The target was molybdopterin-guanine dinucleotide biosynthesis protein A from Paenibacillus, or possibly one domain of it. Its site was largely helical, with neighbouring loops and a little strand, and mixed charged side chains with hydrophobic ones. The binder was a nanobody.

Target sequence: MLSGVILAGGNHGSTKGESTVFRRIQGETLLQRQIREMRKCCGEITIVADDPRPFLRQVDRDIRIITDYYVGKGMLGGMHAGLSLSKHRAVWIIGCHMPYPSVDAAELMALRLEEGLDAVLPMIGGRLHPLHGIYDRSCAVYFGQFLENGHTEADGLVHQLRYQAVAETDFGYQGMDVGFVRTLEEGGEALTGFLAGEGQASKSFK

Starting nanobody: EVQLVESGGGVVQPGGSLRLSCVASRIISGGYLMAWYRQTPGNQRDWLATIFTAGLLSYADSVKGRFTVSRDNAKNTVYLQMNSLRPEDTALYYCRDYWRDYWGQGTLVTVSS

Modelled complex:
């Protein structure tokens, strides 16, 4: 089973405002869509938010709501908190702007989370997409160390992780469209896509 | 705790068909990622097909177009429909629950020519 993590802090490095997860598509909030998809394969779901109060009456009691340990450190702080508290080895992390998360894409990536890897990330349009990724929960220590050293740039951290990329062509070979990386609007761009880093493990598909 | 039981193996002529079943002993929650493998004596298990939790299907090139995976969630059952069988398809066939790393005991398929 996966642990699911939703990064719902809409104010990470931005002006005060309502989290994007409460925006609606076709009568549903992004949050409702994200939870529905994650429940298909996640044994637990955690929401990471700057302010938990708007969420307390919006989700079922079995969904955990937490705040960042590293306050004011943006998405990396949220990812650190979510990874640190996850009970399953494989953790599916999605960003707040993602209306179309895919359980099958998450499972495809999770199958490739071999021993020794920190993450499996989609490589779509020539860019890594860390905000729909599978992470080994043990890599929380690297997020913590990176943040304690004063760094907040997501691409700097991803380059230090041992990750495997799943290429757009690999998703296409399985008959899967890649719409799951689309965002509703451009917020949190530091993690929405960037060029591949070094340190990839050998590709293995099972 | 979960047991997987394969059935439907047997002896068929080349060009024949079989449908294998894999029944789980209890309802599987938190992901239903199931796969089919086969093994000949002295060799490693070969991956054949996977059915993902939301229904995505993936097949090995050696069986694509001949084998079809499906499932019936109400019966906790995954199926492998095997068509156009060949002598090289003779093997012990296994199902696997990937997330819990459970394997069935296998069902034997013999394609006799």
């Amino acid at each position: 089973m996966l642990s699911g993590v939703i990064l719902a802090g809409g104010n990470h490095g931005s002006t005060k405002g309502e989290s994007t997860v409460f925006r609606r598509i076709q009568g549903e909030t992004l949050l409702q869509r994200q939870i529905r998809e994650m429940r298909k394969c996640c044994g637990e779901i955690t929401i990471v938010a700057d302010d938990p109060r708007p969420f307390l009456r919006q989700v079922d009691r079995d969904i955990r709501i937490i705040t960042d340990y590293y306050v004011g450190k943006g998405m990396l702080g949220g990812m650190h908190a979510g990874l640190s508290l996850s009970k399953h080895r494989a953790v599916w992390i999605i960003g707040c702007h993602m209306p179309y998360p895919s359980v099958d894409a998450a499972e495809l990536m999770a199958l490739r989370l071999e021993e020794g890897l920190d993450a499996v990330l989609p490589m779509i349009g020539g860019r890594l997409h860390p905000l729909h990724g599978i992470y080994d929960r043990s890599c929380a220590v690297y997020f913590g160390q990176f943040l304690e050293n004063g760094h907040t740039e997501a691409d700097g951290l991803v380059h230090q992780l041992r990750y495997q990329a799943v290429a757009e062509t690999d998703f296409g070979y399985q008959g899967m469209d890649v719409g799951f990386v689309r965002t509703l609007e451009e917020g949190g761009e530091a993690l929405t896509g960037f060029l591949a880093g070094e340190g990839q493990a050998s590709k293995s598909f099972k | 705790e979960v047991q997987l039981v394969e059935s439907g193996g047997g002896v068929v002529q080349p060009g024949g068909s079989l449908r294998l079943s894999c029944v789980a002993s209890r309802i599987i929650s938190g992901g239903y990622l199931m796969a089919w493998y086969r093994q000949t004596p002295g060799n490693q298990r070969d991956w054949l097909a996977t059915i993902f939790t939301a229904g995505l299907l993936s097949y090995a090139d050696s069986v694509k177009g001949r084998f079809t995976v499906s499932r019936d969630n109400a019966k906790n059952t995954v199926y492998l429909q095997m068509n156009s069988l060949r002598p090289e398809d003779t093997a012990l066939y296994y199902c696997r629950d990937y997330w819990r790393d459970y394997w069935g005991q296998g069902t034997l398929v013999t394609v006799s020519s």

Residues are numbered sequentially along each chain, without an antibody numbering scheme. All structures were computed, and every statement about binding is a prediction from a modelled interface, not a measurement. Each mutant carried one swap in the running best, initially the starting nanobody.

## Serine at 99

The first mutant had serine in place of Trp99, in CDR3. The tryptophan had rested against the target's Met1, Leu2, Glu107 and Ala110 and hydrogen-bonded to Glu107. Following the swap, the complex was predicted to be about equally stable. Serine gave up those contacts but made a backbone-to-backbone hydrogen bond with Met1, which may have offset the loss. Tryptophan was retained.

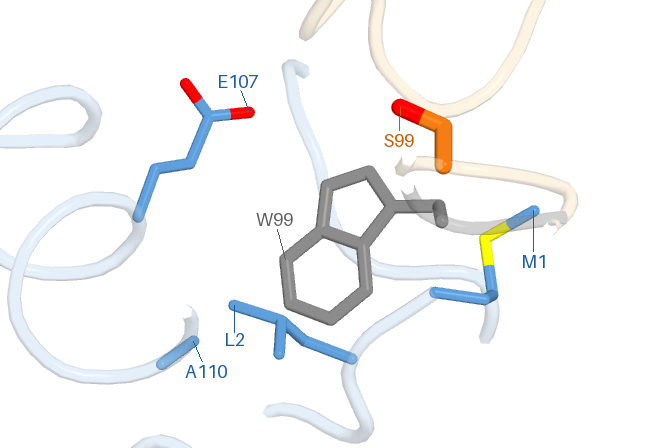
Serine in place of Trp99 beside the target's Met1, Leu2, Glu107 and Ala110, with the old side chain gray, the new one orange and target residues blue. In every panel, a dashed line is a polar contact in that particular model; some don't hold up in repeat predictions, and the text doesn't count them.

## Asparagine at 54

Asparagine went in place of Ala54, a CDR2 residue that hydrogen-bonded through its backbone to the target's Asp104. The model indicated greatly impaired binding. It found no reliable placement for the mutant, so new contacts could not be read. A backbone held so close to the target may have left little room beyond a methyl group.

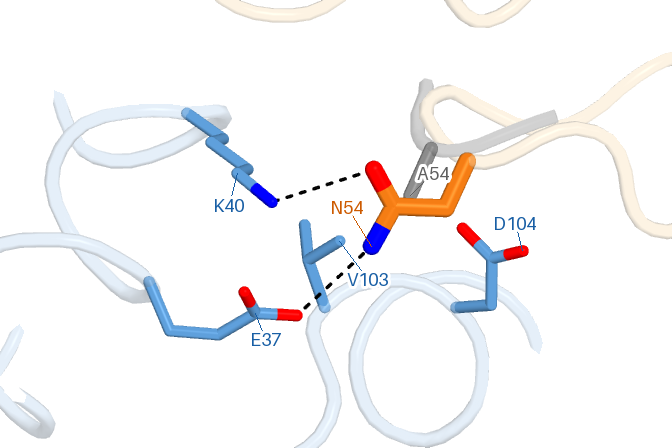
Asparagine in place of Ala54, with the target's Glu37, Lys40, Val103 and Asp104.

## Asparagine at 53

Next came asparagine in place of Thr53, also in CDR2. Threonine lay against the target's Lys40 and hydrogen-bonded to Glu107 through both backbone and side chain. Against the running best, this mutant was predicted to bind far more weakly. Its position on the target was uncertain. Asparagine can also donate hydrogen bonds, but probably could not reproduce the geometry of threonine's short, branched side chain.

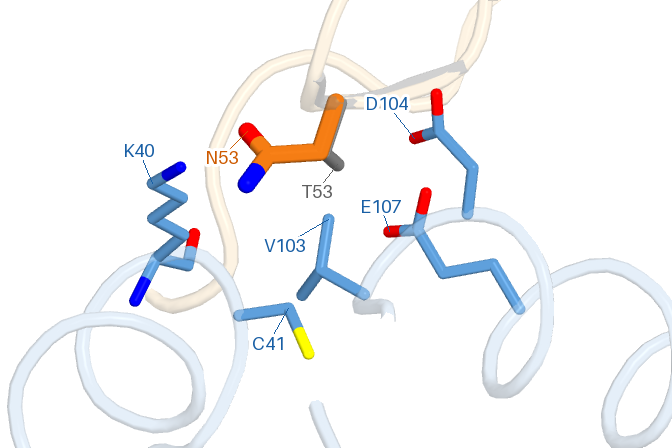
Asparagine in place of Thr53, laid onto the earlier pose, with the target's Lys40, Cys41, Val103, Asp104 and Glu107.

## Alanine at 56

This mutant had alanine in place of Leu56. The CDR2 leucine touched the target's Asp104, Gln174 and Met176, and its backbone hydrogen-bonded to Asp104. The predicted effect was to strengthen binding greatly.

Alanine lost the Gln174 contact but kept the others. The backbones of the binder's Thr53 and Gly55 gained hydrogen bonds to Asp104, and its Phe52 reached Met176, although its Trp99 left Ala110. Removing bulk apparently let the loop settle around the aspartate, whose carboxylate is well suited to accepting bonds from backbone amides. The mutant became the running best.

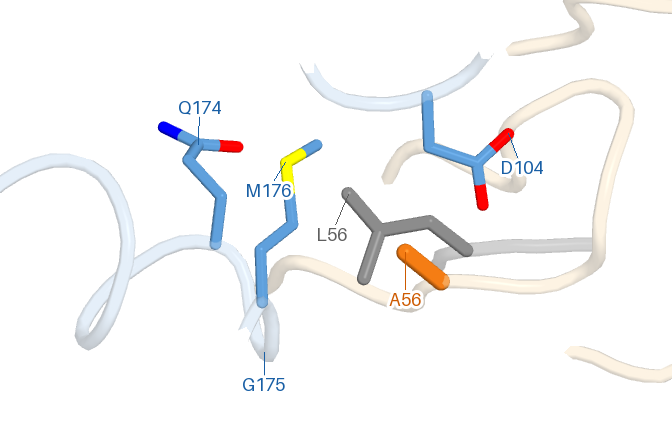
Alanine in place of Leu56, with the target's Asp104, Gln174, Gly175 and Met176.

## Histidine at 55

Histidine was put in place of Gly55, whose backbone now bonded to the target's Asp104. With this swap, the modelled complex was much less stable. No dependable binding arrangement emerged. Glycine fits tight spaces and allows unusual backbone angles, and a ring here may have denied the loop either advantage.

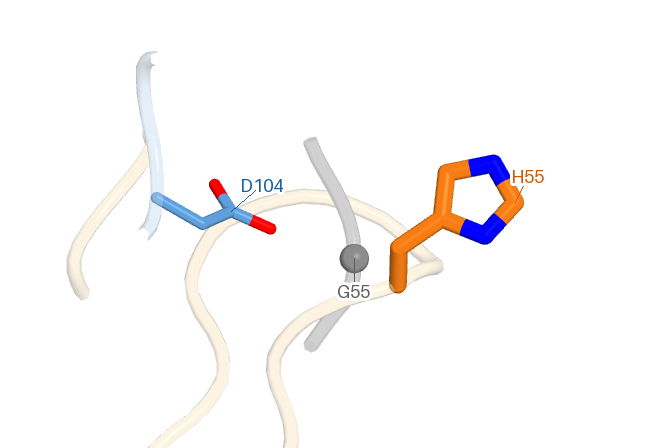
Histidine in place of Gly55, laid onto the earlier pose, with the target's Asp104.

## Aspartate at 98

In CDR3, aspartate went in place of Tyr98, which leaned on the target's Leu111. The prediction was for severely impaired binding. Aspartate hardly reached Leu111, and the binder's Tyr59 lost a backbone hydrogen bond to the target's Tyr173, though Trp99 regained Ala110. A short, charged side chain was presumably poor cover for a hydrophobic leucine.

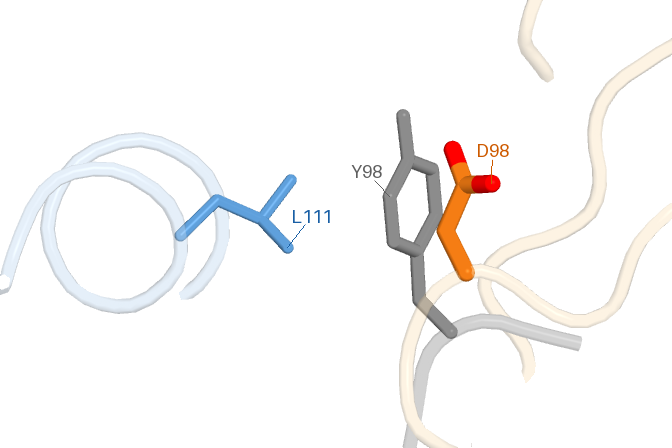
Aspartate in place of Tyr98, with the target's Leu111.

## Lysine at 55

Another mutant had lysine in place of Gly55, the glycine bonded through its backbone to the target's Asp104. It was predicted to bind far more weakly than the running best. As with histidine, the model could not place it with confidence. Even a charge complementary to the aspartate did not help, suggesting that space or backbone shape mattered more here.

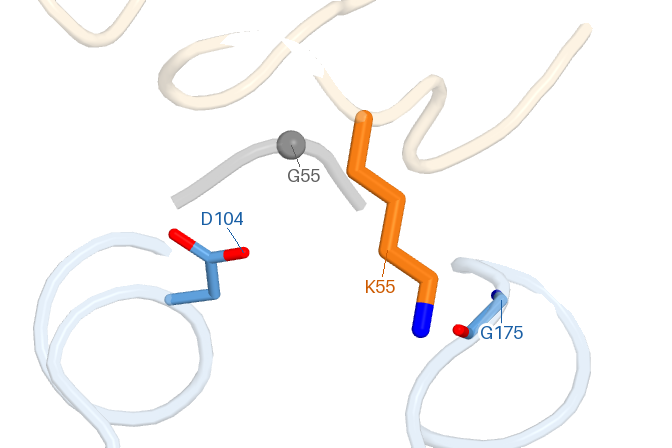
Lysine in place of Gly55, laid onto the earlier pose, with the target's Asp104 and Gly175.

## Histidine at 57

Histidine was tried in place of Leu57, a CDR2 residue that only grazed the target's Gln174 and Gly175. The swap left predicted binding much as it was. Histidine formed a backbone-to-backbone hydrogen bond with Gln174, the binder's Phe52 met that same residue, and Trp99 touched Ala110. However, the binder's Asp61 lost a hydrogen bond to the target's Tyr173. Gains and loss may have cancelled, and leucine stayed.

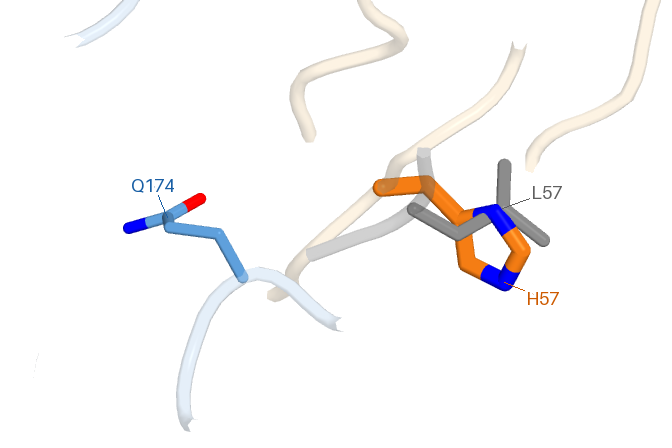
Histidine in place of Leu57, with the target's Gln174.

## Methionine at 98

This time methionine stood in place of Tyr98, the ring lying on the target's Leu111. Following the swap, the computed stability of the complex was about the same. Methionine also lay on Leu111. Taken with the aspartate result, this suggested a need for nonpolar surface with enough reach, aromatic or otherwise. Tyrosine was kept.

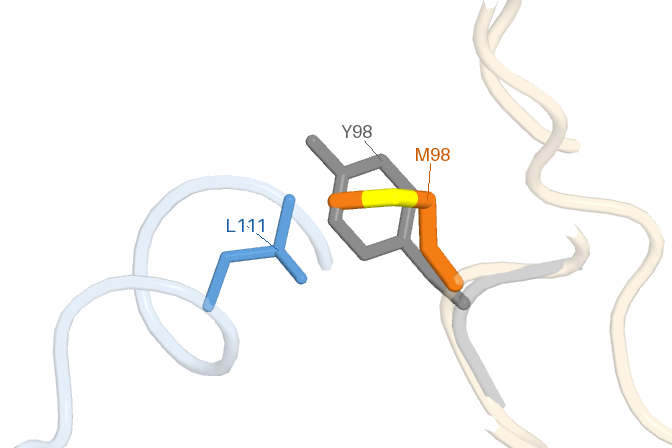
Methionine in place of Tyr98, with the target's Leu111.

## Glutamine at 30

In CDR1, glutamine went in place of Gly30, which made only glancing contact with the target's Met1, Lys40 and Cys41. The model indicated improved binding.

Glutamine lay against Met1 and hydrogen-bonded to the backbone of the target's Arg39 and Cys42, while the binder's Trp99 recovered Ala110. Its side chain was evidently long enough to span a gap and bring an amide to backbone groups that glycine had left unused. This mutant became the running best.

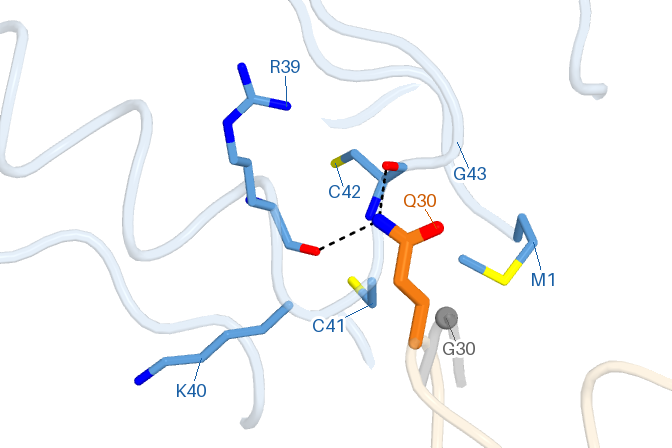
Glutamine in place of Gly30, with the target's Met1, Arg39, Lys40, Cys41, Cys42 and Gly43.

## Methionine at 53

Methionine was put in place of Thr53, which by now touched the target's Lys40, bonded through its backbone to Asp104 and Glu107, and gave its hydroxyl to Glu107. Beside the running best, the mutant was expected to bind much more weakly. It had no well-defined position on the target. Methionine lacks the hydroxyl, and its length may also have crowded the loop's backbone bonds.

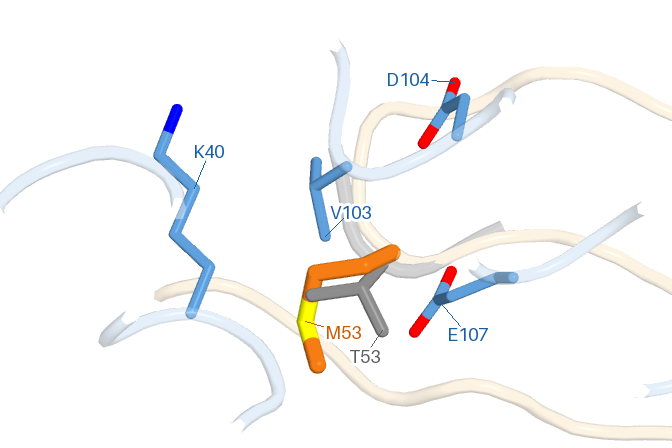
Methionine in place of Thr53, with the target's Lys40, Val103, Asp104 and Glu107.

## Isoleucine at 33

The next swap was isoleucine in place of Leu33, a CDR1 residue nestled against the target's Glu107 and Leu111. Its predicted effect was to weaken binding sharply. Isoleucine kept both contacts, but the binder's Phe52 lost the target's Leu111 and Trp99 lost Met1, while Gln30 gained Lys40. The two side chains are isomers, so shape was the likely cause: branching nearer the backbone may have displaced the binder's aromatic residues.

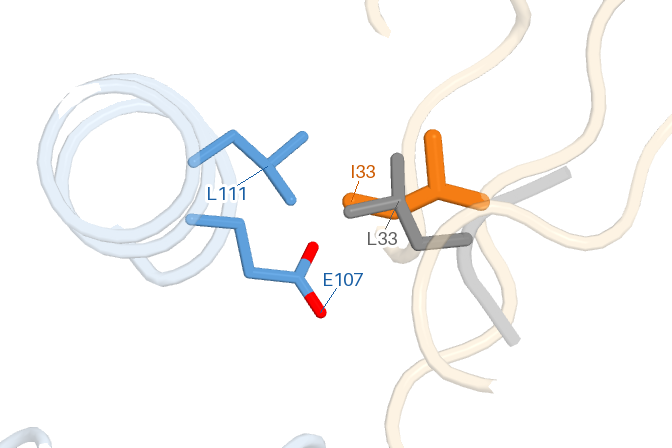
Isoleucine in place of Leu33, with the target's Glu107 and Leu111.

## Glycine at 58

Glycine went in place of Ser58, a CDR2 residue that touched and hydrogen-bonded to the target's Gln174. After the swap, the complex was predicted to be more stable.

Glycine merely brushed the target's Tyr173 and Gln174, but the binder's framework Trp47 now met Tyr173, and its Phe52 met Gln174. Clearing the side chain probably let these larger groups approach, repaying the lost hydrogen bond. The mutant became the running best.

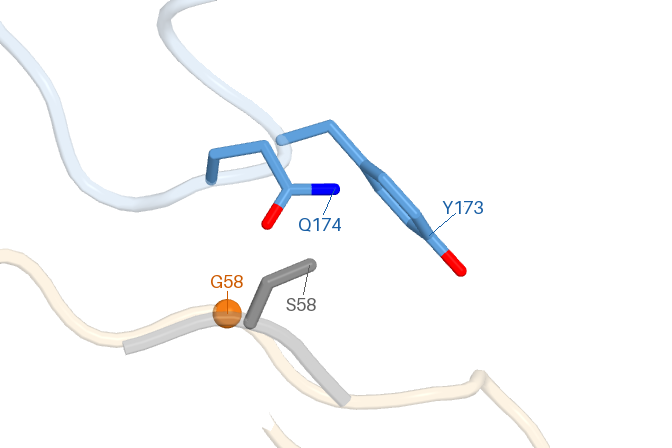
Glycine in place of Ser58, with the target's Tyr173 and Gln174.

## Glutamine at 31

Glutamine was tried in place of Gly31, which shared a backbone-to-backbone hydrogen bond with the target's Lys40. Modelling pointed to greatly impaired binding. The new residue held no lasting contact, and neighbouring Gln30 lost its hold on the target's Met1, Arg39 and Cys42. A side chain here seemed to force this stretch of CDR1 away from the surface.

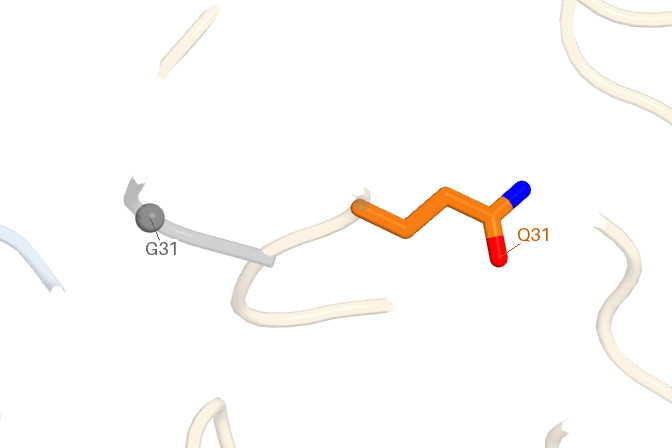
Glutamine in place of Gly31, with the old binder laid onto the new pose and no target residue near enough to be drawn.

## Tyrosine at 100

This mutant had tyrosine in place of Arg100, a CDR3 residue that scarcely touched the target's Met1. Compared with the running best, it was predicted to bind far more weakly. Tyrosine was just as marginal to Met1, so the contacts did not explain the result.

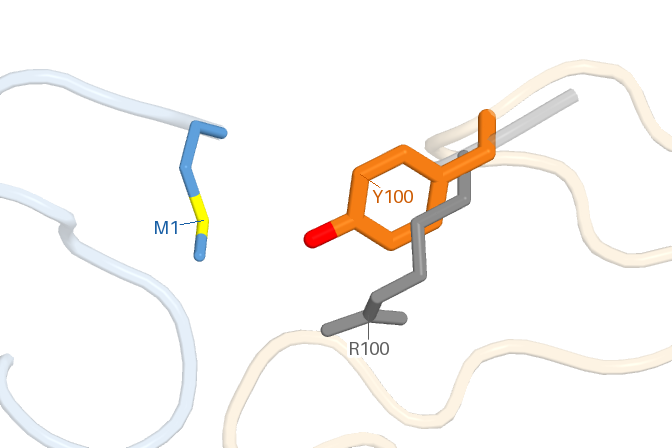
Tyrosine in place of Arg100, with the target's Met1.

## Histidine at 33

Histidine went in place of Leu33, the side chain lying against the target's Glu107 and Leu111. The swap was computed to weaken binding greatly. Histidine still touched both residues, so the contacts alone gave no explanation. Together with isoleucine, the flat, polar ring suggested that leucine's particular shape mattered.

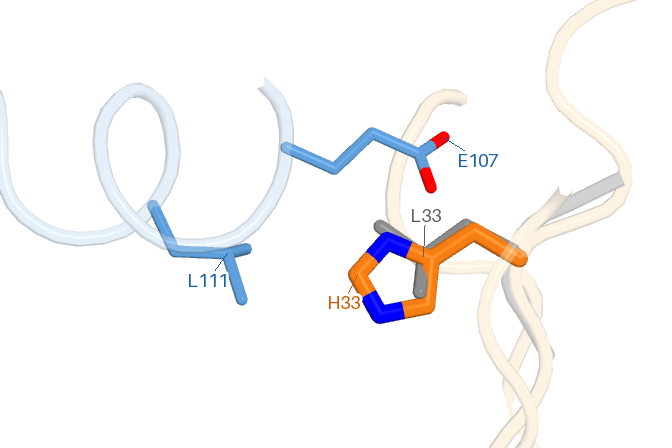
Histidine in place of Leu33, with the target's Glu107 and Leu111.

## Lysine at 53

Lysine was put in place of Thr53, which sat against the target's Lys40 and hydrogen-bonded to Asp104 and Glu107. Following the swap, the modelled complex was far less stable. Its arrangement could not be settled, despite the acidic partners available to lysine. Polar, hydrophobic and charged replacements had all fared alike, implying a space fitted to threonine's compact shape and hydroxyl.

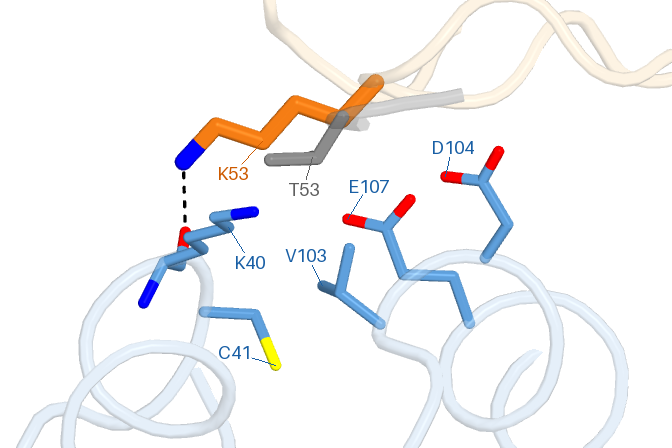
Lysine in place of Thr53, laid onto the earlier pose, with the target's Lys40, Cys41, Val103, Asp104 and Glu107.

## The design and its site

The best design overall carried glutamine in place of Gly30, alanine in place of Leu56 and glycine in place of Ser58. Its interface was modelled with confidence, and it was predicted to bind far better than the starting nanobody.

Final nanobody: EVQLVESGGGVVQPGGSLRLSCVASRIISQGYLMAWYRQTPGNQRDWLATIFTAGALGYADSVKGRFTVSRDNAKNTVYLQMNSLRPEDTALYYCRDYWRDYWGQGTLVTVSS

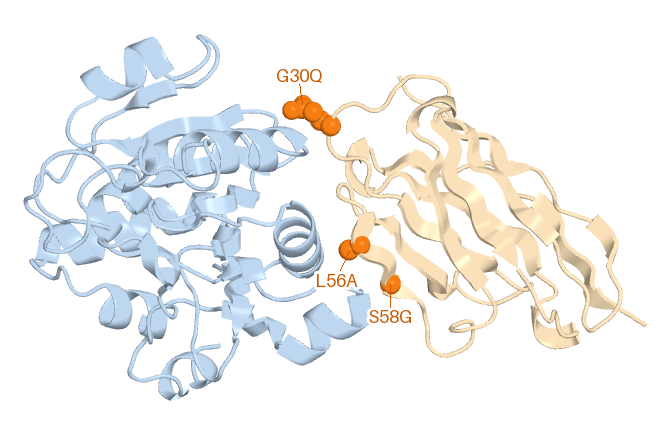
The whole final complex, with the target pale blue, the binder pale orange and the side chains that differ from the start shown as orange spheres.

The predictions favored, above all, a compact CDR2 presenting its backbone to the target's Asp104. That meant threonine at binder position 53, bonded also to the target's Glu107, followed by alanine, glycine and alanine at 54 to 56. Glycine at 58 appeared to make room for the binder's Trp47 and Phe52 against the target's Tyr173 and Gln174.

In CDR1, they favored glutamine at 30 to reach the backbone of the target's Arg39 and Cys42, and glycine at 31 beside its Lys40. The target's Leu111 was best served by leucine at 33 and a long, largely nonpolar side chain, tyrosine or methionine, at 98. Positions 57 and 99 each tolerated the swap tried, while arginine was preferred to tyrosine at 100 for reasons that remained unclear. The changes to avoid, by these predictions, were added bulk at 31 or 53 to 56, a different shape at 33, and a short, charged residue at 98.